The target is the HTH-type transcriptional repressor YtrA from Oceanivirga.

Target sequence: MEFNNKSPIYIQIVDEIIDDIIKKKYVAGEKMISIRDLAVKYTINQNTAMKCLKELELLGIIENRRGIGYFLTEDSKKISSLKKEKVKTSIKNFIKDMSVAGFTKDEIIELIEKEYE

Starting binder sequence: SDEEEDELLDRRQEELHQQIIAIKREKGDSPEGIAERERLLEQWYAIDAPGTPGFERDQRRNRRYRRRQRHRHHRRHHRRR

Predicted starting complex, target first:
């Protein structure tokens, strides 16, 4: 995975993990990737890998089971809320980018409708 | 030094982590609990924001790690080829 300079490396990895969760690549209550395996997968140091999991825990997406590891929450409302927030953020960023490029709301809507054709 | 500053930031983020987890245990997803955790999360993200010492800490640590991995990778390929 290549990282950009717009955000911290661990945030970019967390965003990818959240995408995998939304795509149902993880089952509710499933054991998450370990710190060591995460560090190998993304070629990052273990402090950064640990920060990825701590962030997911702080967001309430995963739960630490002492001595066993991290597990995806079984709270389906939390997963649903996560999906909605991800979509909302993506929409906000899209609108910002289009506004900077000079597109009006009506022009954006027309373009979106065209892509669904 | 950069190492001393990095350690101060590490300790601050660990403190924030512990505070957020404690609030989750004590208040769950009550409106008060959510609001307080969000306030602390803003402080957590501010430490790592682009252009801050925390961001540079993360970049330095990962550059060092990847340099070490490239050296190990070269040795394995050389010995196997």
């Amino acid at each position: 995975m290549e990282f950009n300079n717009k955000s911290p490396i661990y945030i970019q990895i967390v965003d990818e993990i959240i995408d995998d969760i939304i795509k149902k690549k993880y089952v509710a209550g499933e054991k998450m990737i370990s710190i060591r395996d995460l560090a190998v997968k993304y070629t990052i140091n273990q402090n950064t890998a640990m920060k990825c999991l701590k962030e997911l825990e702080l967001l309430g997406i995963i739960e630490n089971r002492r001595g066993i590891g991290y597990f995806l929450t079984e709270d389906s409302k939390k997963i649903s809320s996560l999906k909605k927030e991800k979509v909302k953020t993506s929409i906000k960023n899209f609108i910002k980018d289009m506004s900077v490029a000079g597109f009006t709301k009506d022009e954006i809507i027309e373009l979106i409708e065209k892509e669904y054709e | 030094s950069d190492e001393e500053e990095d350690e101060l930031l590490d300790r601050r983020q660990e403190e924030l982590h512990q505070q957020i987890i404690a609030i989750k245990r004590e208040k769950g997803d009550s409106p008060e609990g959510i609001a307080e955790r969000e306030r602390l999360l803003e402080q957590w993200y501010a430490i790592d924001a682009p252009g801050t010492p925390g961001f540079e800490r993360d970049q330095r640590r990962n550059r060092r790690y990847r340099r070490r991995q490239r050296h190990r990778h070269h040795r394995r390929h050389h010995r196997r080829r």

Every structure and every change in binding described here is a computed prediction, not a measurement.

The first trial is Q59A, in binder helix 3, where Gln59 only grazes target Asn5 and Ile9. The mutation is computed to be neutral, and the starting design stays the parent. Ala59 makes no lasting contact, which suggests that the glutamine amide adds little here.

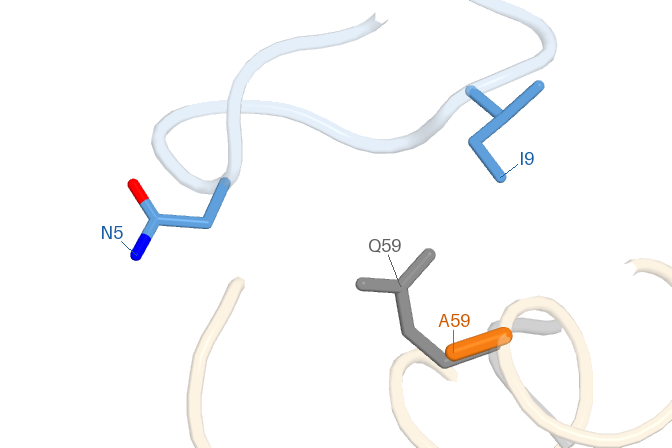
Q59A near target Asn5 and Ile9, with the old side chain in gray, the new one in orange and target residues in blue. The close-ups each come from a single predicted structure, whose polar contacts are dashed; the discussion ignores those that don't recur across predictions.

K24R replaces a helix 1 lysine that has no consistent contact with the target. This change is computed to be favorable, and the variant becomes the parent. Arg24 hydrogen bonds to the backbone of target Glu57 and Leu58. The charge is unchanged, so the gain probably comes from the guanidinium group's longer reach and multiple donors.

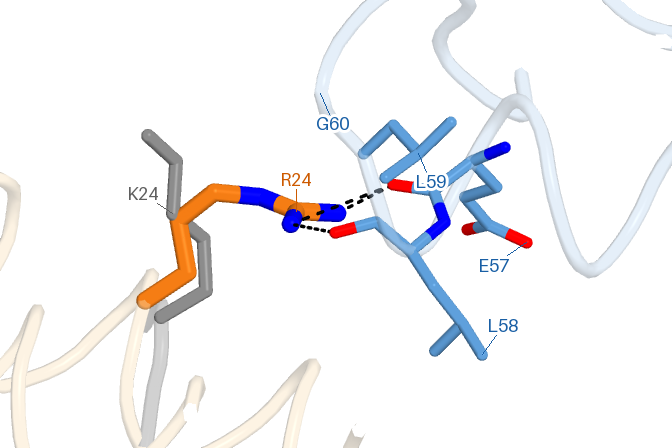
K24R beside target Glu57, Leu58, Leu59 and Gly60.

Y65F removes the hydroxyl from Tyr65 in helix 3, which lies against target Thr43, Ile44 and Asn45. The computed effect is neutral, so the parent keeps tyrosine. Phe65 covers the same residues, implying that the ring supplies the useful contact.

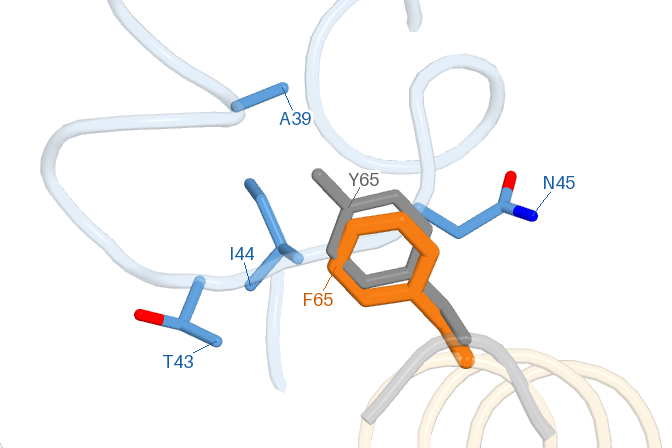
Y65F with target Ala39, Thr43, Ile44 and Asn45.

In helix 2, D48H alters an aspartate that rests on target Pro8 and Tyr10, hydrogen bonds to Tyr10 and forms a salt bridge with Lys51. It is computed to be strongly unfavorable and is dropped. His48 touches the same residues and hydrogen bonds to Lys51, while binder Trp44 gains a bond to target Glu55. The salt bridge and the bond to Tyr10 are gone, however, and a mostly neutral ring is probably a poor substitute for a carboxylate beside lysine.

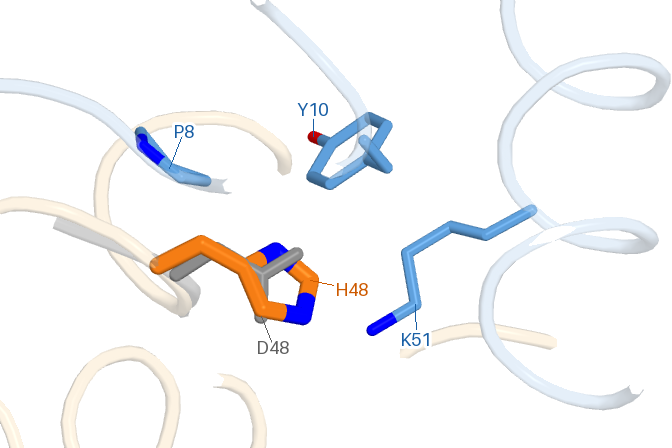
D48H among target Pro8, Tyr10 and Lys51.

R61Y changes a helix 3 arginine lying along target Asn45 and Asn47. The trial is computed to be unfavorable, and Arg61 stays. Tyr61 only brushes those residues and Thr48. Elsewhere, binder Asp58 gains packing against target Pro8 and Ile9, while binder Ile21 loses target Leu58. A rigid ring may follow this surface less well than a flexible chain.

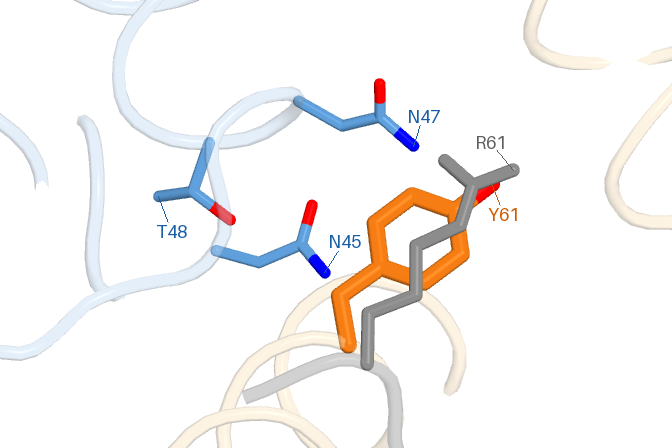
R61Y near target Asn45, Asn47 and Thr48.

Q13Y replaces the helix 1 glutamine that hydrogen bonds to target Lys51. The result is computed to be highly unfavorable, leaving the parent unchanged. Tyr13 leans against Lys51 without the hydrogen bond, so this site seems to prefer a compact polar partner to aromatic bulk.

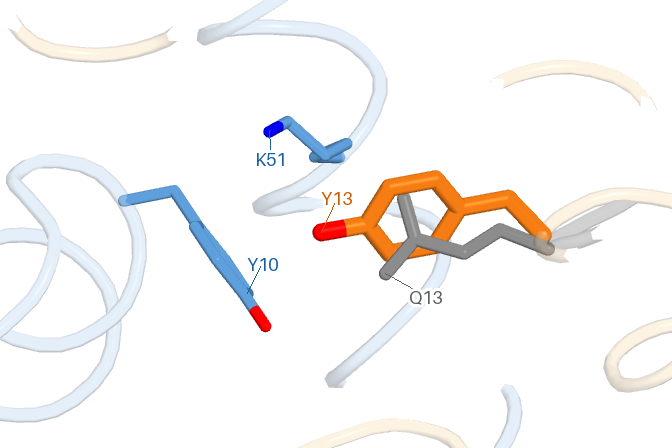
Q13Y with target Tyr10 and Lys51.

Q59S returns to the binder glutamine that skims target Asn5 and Ile9. Serine is computed to be strongly unfavorable and is not kept. No reliable binding arrangement emerges. Lost contacts do not explain this, since alanine is tolerated; serine's lower helix propensity is one possible cause.

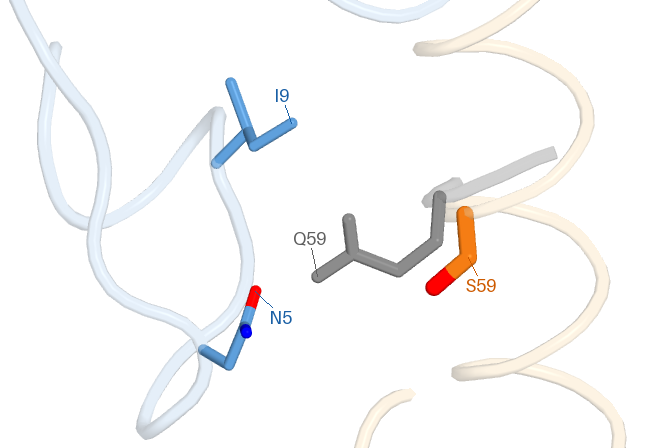
Q59S laid onto the parent's pose, near target Asn5 and Ile9.

I20Y enlarges a helix 1 residue that sits against target Leu58. Computed to be very unfavorable, the mutation is discarded. The variant cannot be placed on the target with confidence, so its contacts are unknown. Tyrosine may be too large for the space that isoleucine fills.

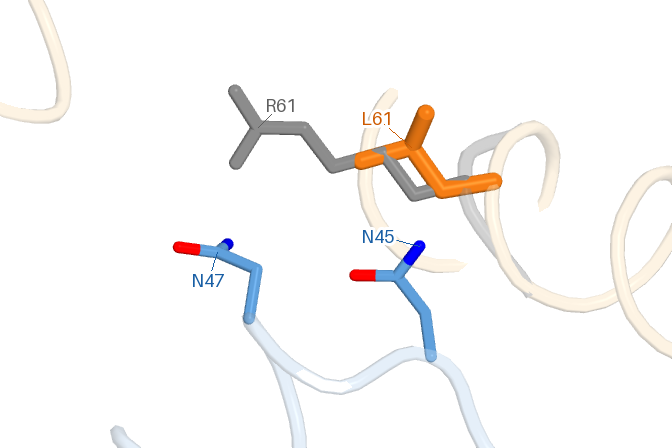
I20Y overlaid on the parent's pose, with target Glu57 through Gly60.

N62E alters a helix 3 asparagine that nestles against target Ile9 and Ile44 and hydrogen bonds to Thr48 and the Asn45 backbone. The change is computed to be strongly unfavorable, and Asn62 remains. The modelled complex is too uncertain to read. Glutamate is longer, lacks the amide donor and would bring charge next to hydrophobic residues, any of which could spoil the fit.

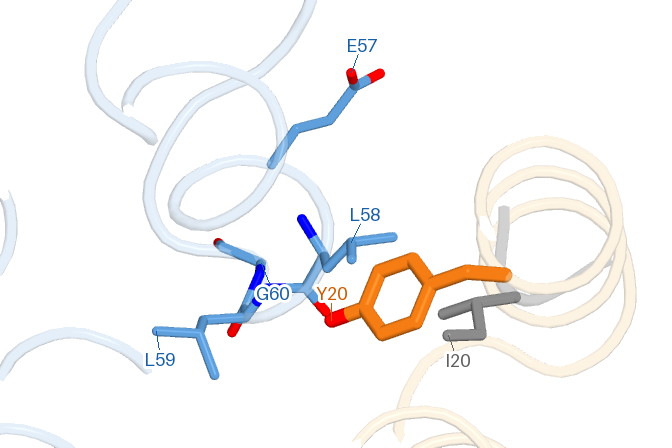
N62E on the parent's pose, among target Phe3, Ile9, Ile44, Asn45 and Thr48.

Y65H puts a different ring where binder Tyr65 meets target Thr43, Ile44 and Asn45. Histidine is computed to be highly unfavorable and is set aside. The variant has no dependable pose. Because phenylalanine is tolerated, the likely problem is the smaller, more polar ring rather than the missing hydroxyl.

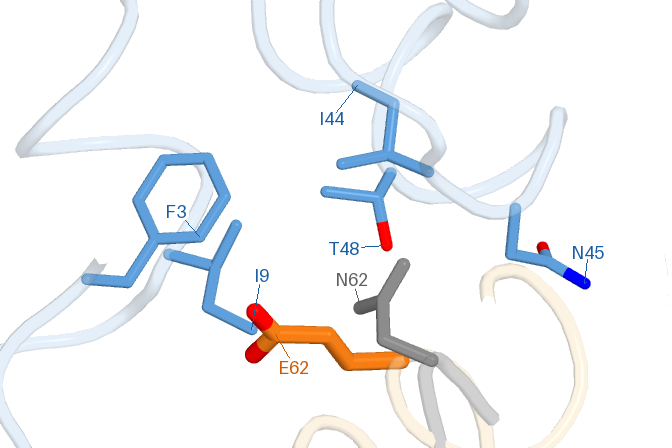
Y65H laid onto the parent's pose, beside target Ala39, Thr43, Ile44 and Asn45.

D58Y replaces a helix 3 aspartate that hydrogen bonds to target Thr48 and the backbone of Ile9. This is computed to be very unfavorable, so the parent stands. The prediction gives no trustworthy placement. A bulky ring probably cannot reproduce a short carboxylate's close approach to the target backbone.

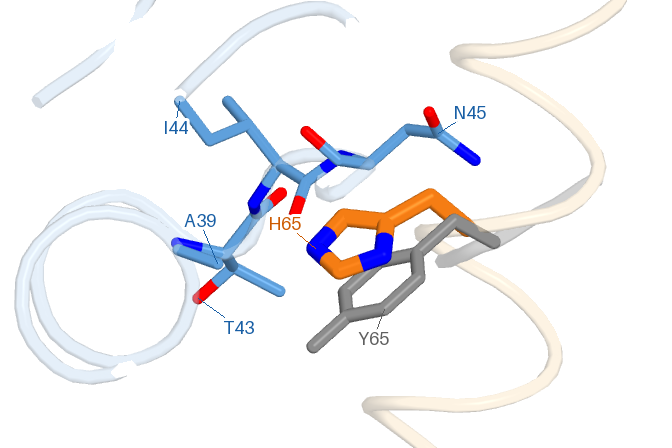

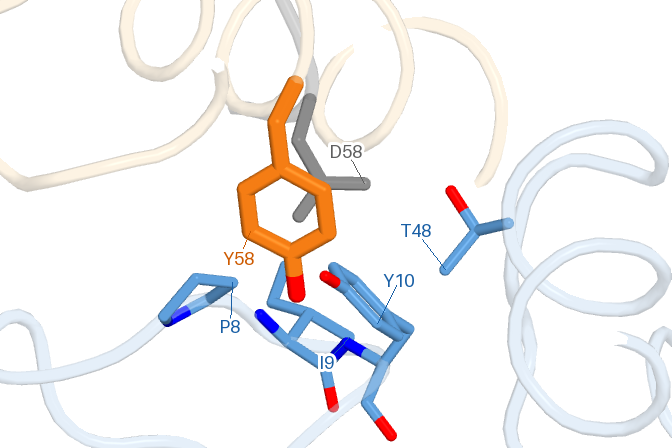

D58Y overlaid on the parent's pose, with target Pro8, Ile9, Tyr10 and Thr48.

F55N exchanges the helix 3 phenylalanine covering target Ser7 and Pro8 for a small amide. The computed outcome is strongly unfavorable, and Phe55 is retained. How the variant would sit on the target is unresolved. Aromatic rings stack well on proline, and asparagine likely gives up that nonpolar contact.

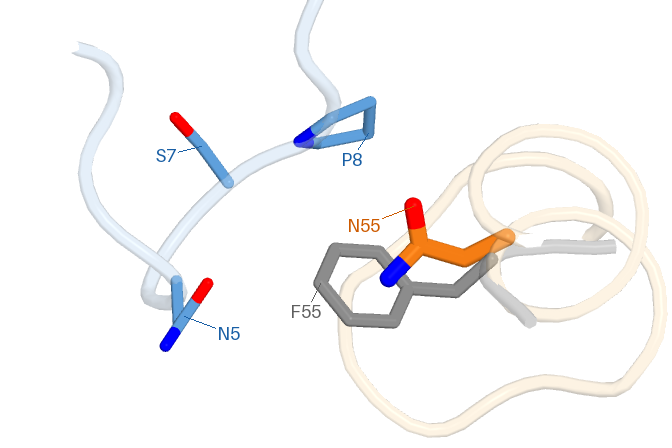
F55N on the parent's pose, near target Asn5, Ser7 and Pro8.

H17Y changes a helix 1 histidine that contacts target Lys54 and Leu58 and hydrogen bonds to Glu57. The mutation is computed to be favorable and joins K24R in the parent. Tyr17 keeps those interactions and also packs against Glu57. Binder Arg24 gains contact with target Leu58, binder Trp44 bonds to target Glu55, and binder Phe55 reaches target Asn5, although binder Asp48 loses its bond to target Tyr10. The larger ring plausibly fills this patch better while preserving a polar link.

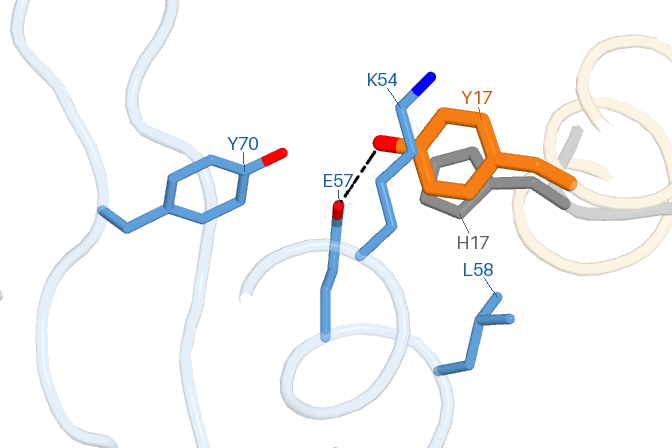
H17Y among target Lys54, Glu57, Leu58 and Tyr70.

One helical turn along, I21L swaps an isoleucine resting on target Glu57 and Leu58 for its isomer. The swap is computed to be neutral and is not carried forward. Leu21 touches the same residues, though binder Arg24 loses its packing against target Leu58. Either branching pattern appears to fit.

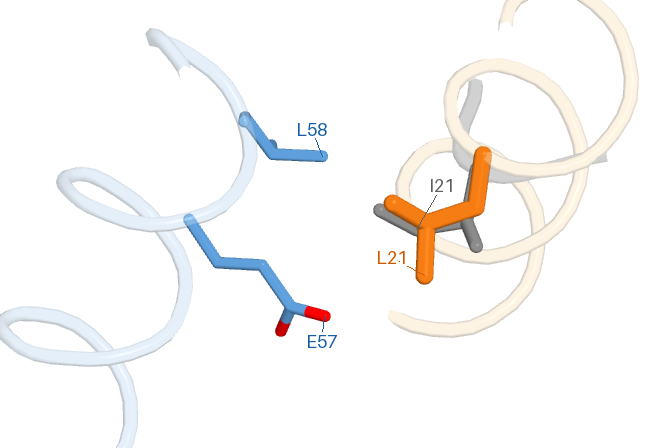
I21L beside target Glu57 and Leu58.

Y17N shortens the binder tyrosine that spans target Lys54, Glu57 and Leu58 and hydrogen bonds to Glu57. It is computed to be strongly unfavorable, so Tyr17 stays. Asn17 only grazes Lys54 and Leu58. Binder Ile21 loses its packing and binder Trp44 its bond to target Glu55, while binder Asp48 regains its bond to target Tyr10. The order of tyrosine, then histidine, then asparagine suggests that reach and ring surface matter here.

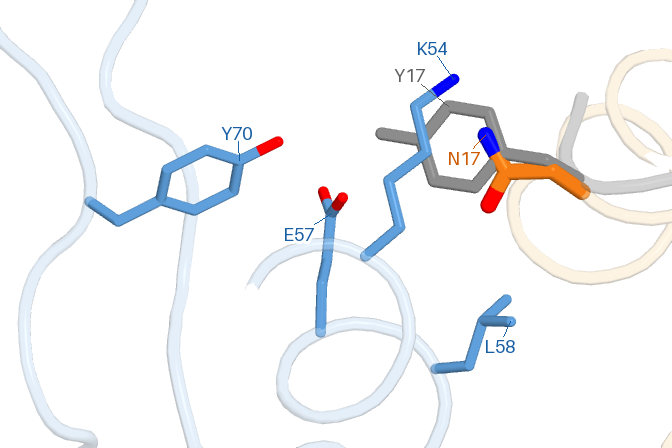
Y17N with target Lys54, Glu57, Leu58 and Tyr70.

R66L replaces a helix 3 arginine that lies against target Phe3 and Thr43 and hydrogen bonds to the backbone of Tyr42 and Thr43. Leucine is computed to be unfavorable and is not adopted. Leu66 scarcely reaches Thr43. Binder Arg24, Trp44 and Arg61 each lose an interaction, while binder Asp48 recovers its bond to target Tyr10. The likely cost is the backbone bonding, which a leucine side chain cannot supply.

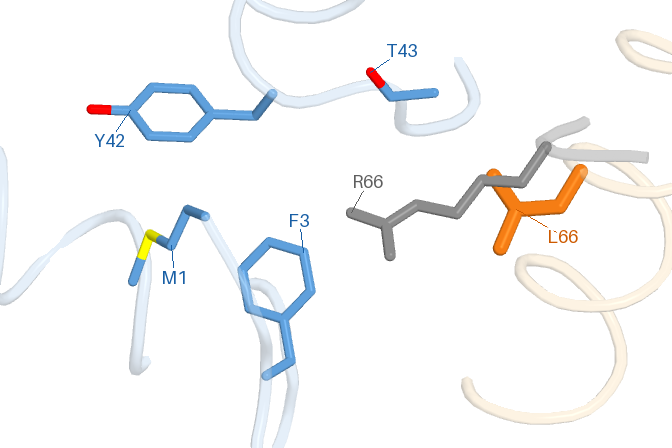
R66L near target Met1, Phe3, Tyr42 and Thr43.

The best design overall carries K24R and H17Y. It is computed to be far more favorable than the start, and its interface is predicted with confidence.

Final binder sequence: SDEEEDELLDRRQEELYQQIIAIRREKGDSPEGIAERERLLEQWYAIDAPGTPGFERDQRRNRRYRRRQRHRHHRRHHRRR

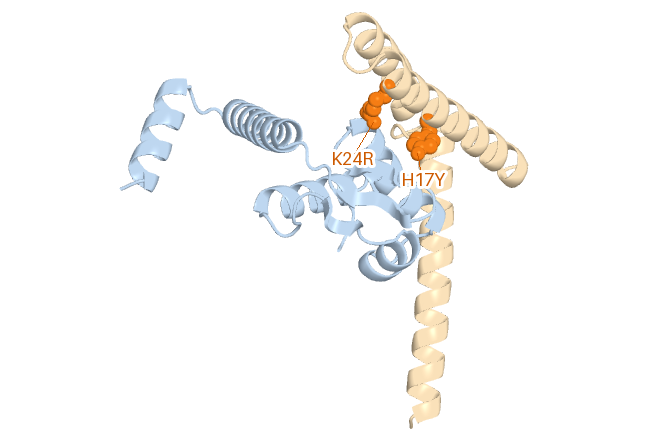
The final complex, with the target in pale blue, the binder in pale orange and the K24R and H17Y side chains as orange spheres.

The predictions favor a binder that surrounds target Leu58 with nonpolar surface and satisfies the polar groups nearby. On binder helix 1, that means a large, hydrogen-bonding ring at 17, isoleucine at 20, isoleucine or leucine at 21, and arginine at 24 to reach the target backbone. On helix 2, aspartate at 48 pairs with target Lys51. Binder Glu14, Leu41, Trp44 and Tyr45 also line the modelled interface, but no trial tests them.

On helix 3, the predictions favor phenylalanine at 55, asparagine at 62, tyrosine or phenylalanine at 65, and arginine at 66. Position 61 accepts arginine or leucine, and 59 accepts glutamine or alanine. Binder Gln13 and Asp58 are preferred to tyrosine, although neither is among the final model's steady contacts.

The changes they disfavor are tyrosine at 13, 20, 58 or 61, smaller polar residues in place of the rings at 17, 55 and 65, histidine at 48, serine at 59, glutamate at 62 and leucine at 66.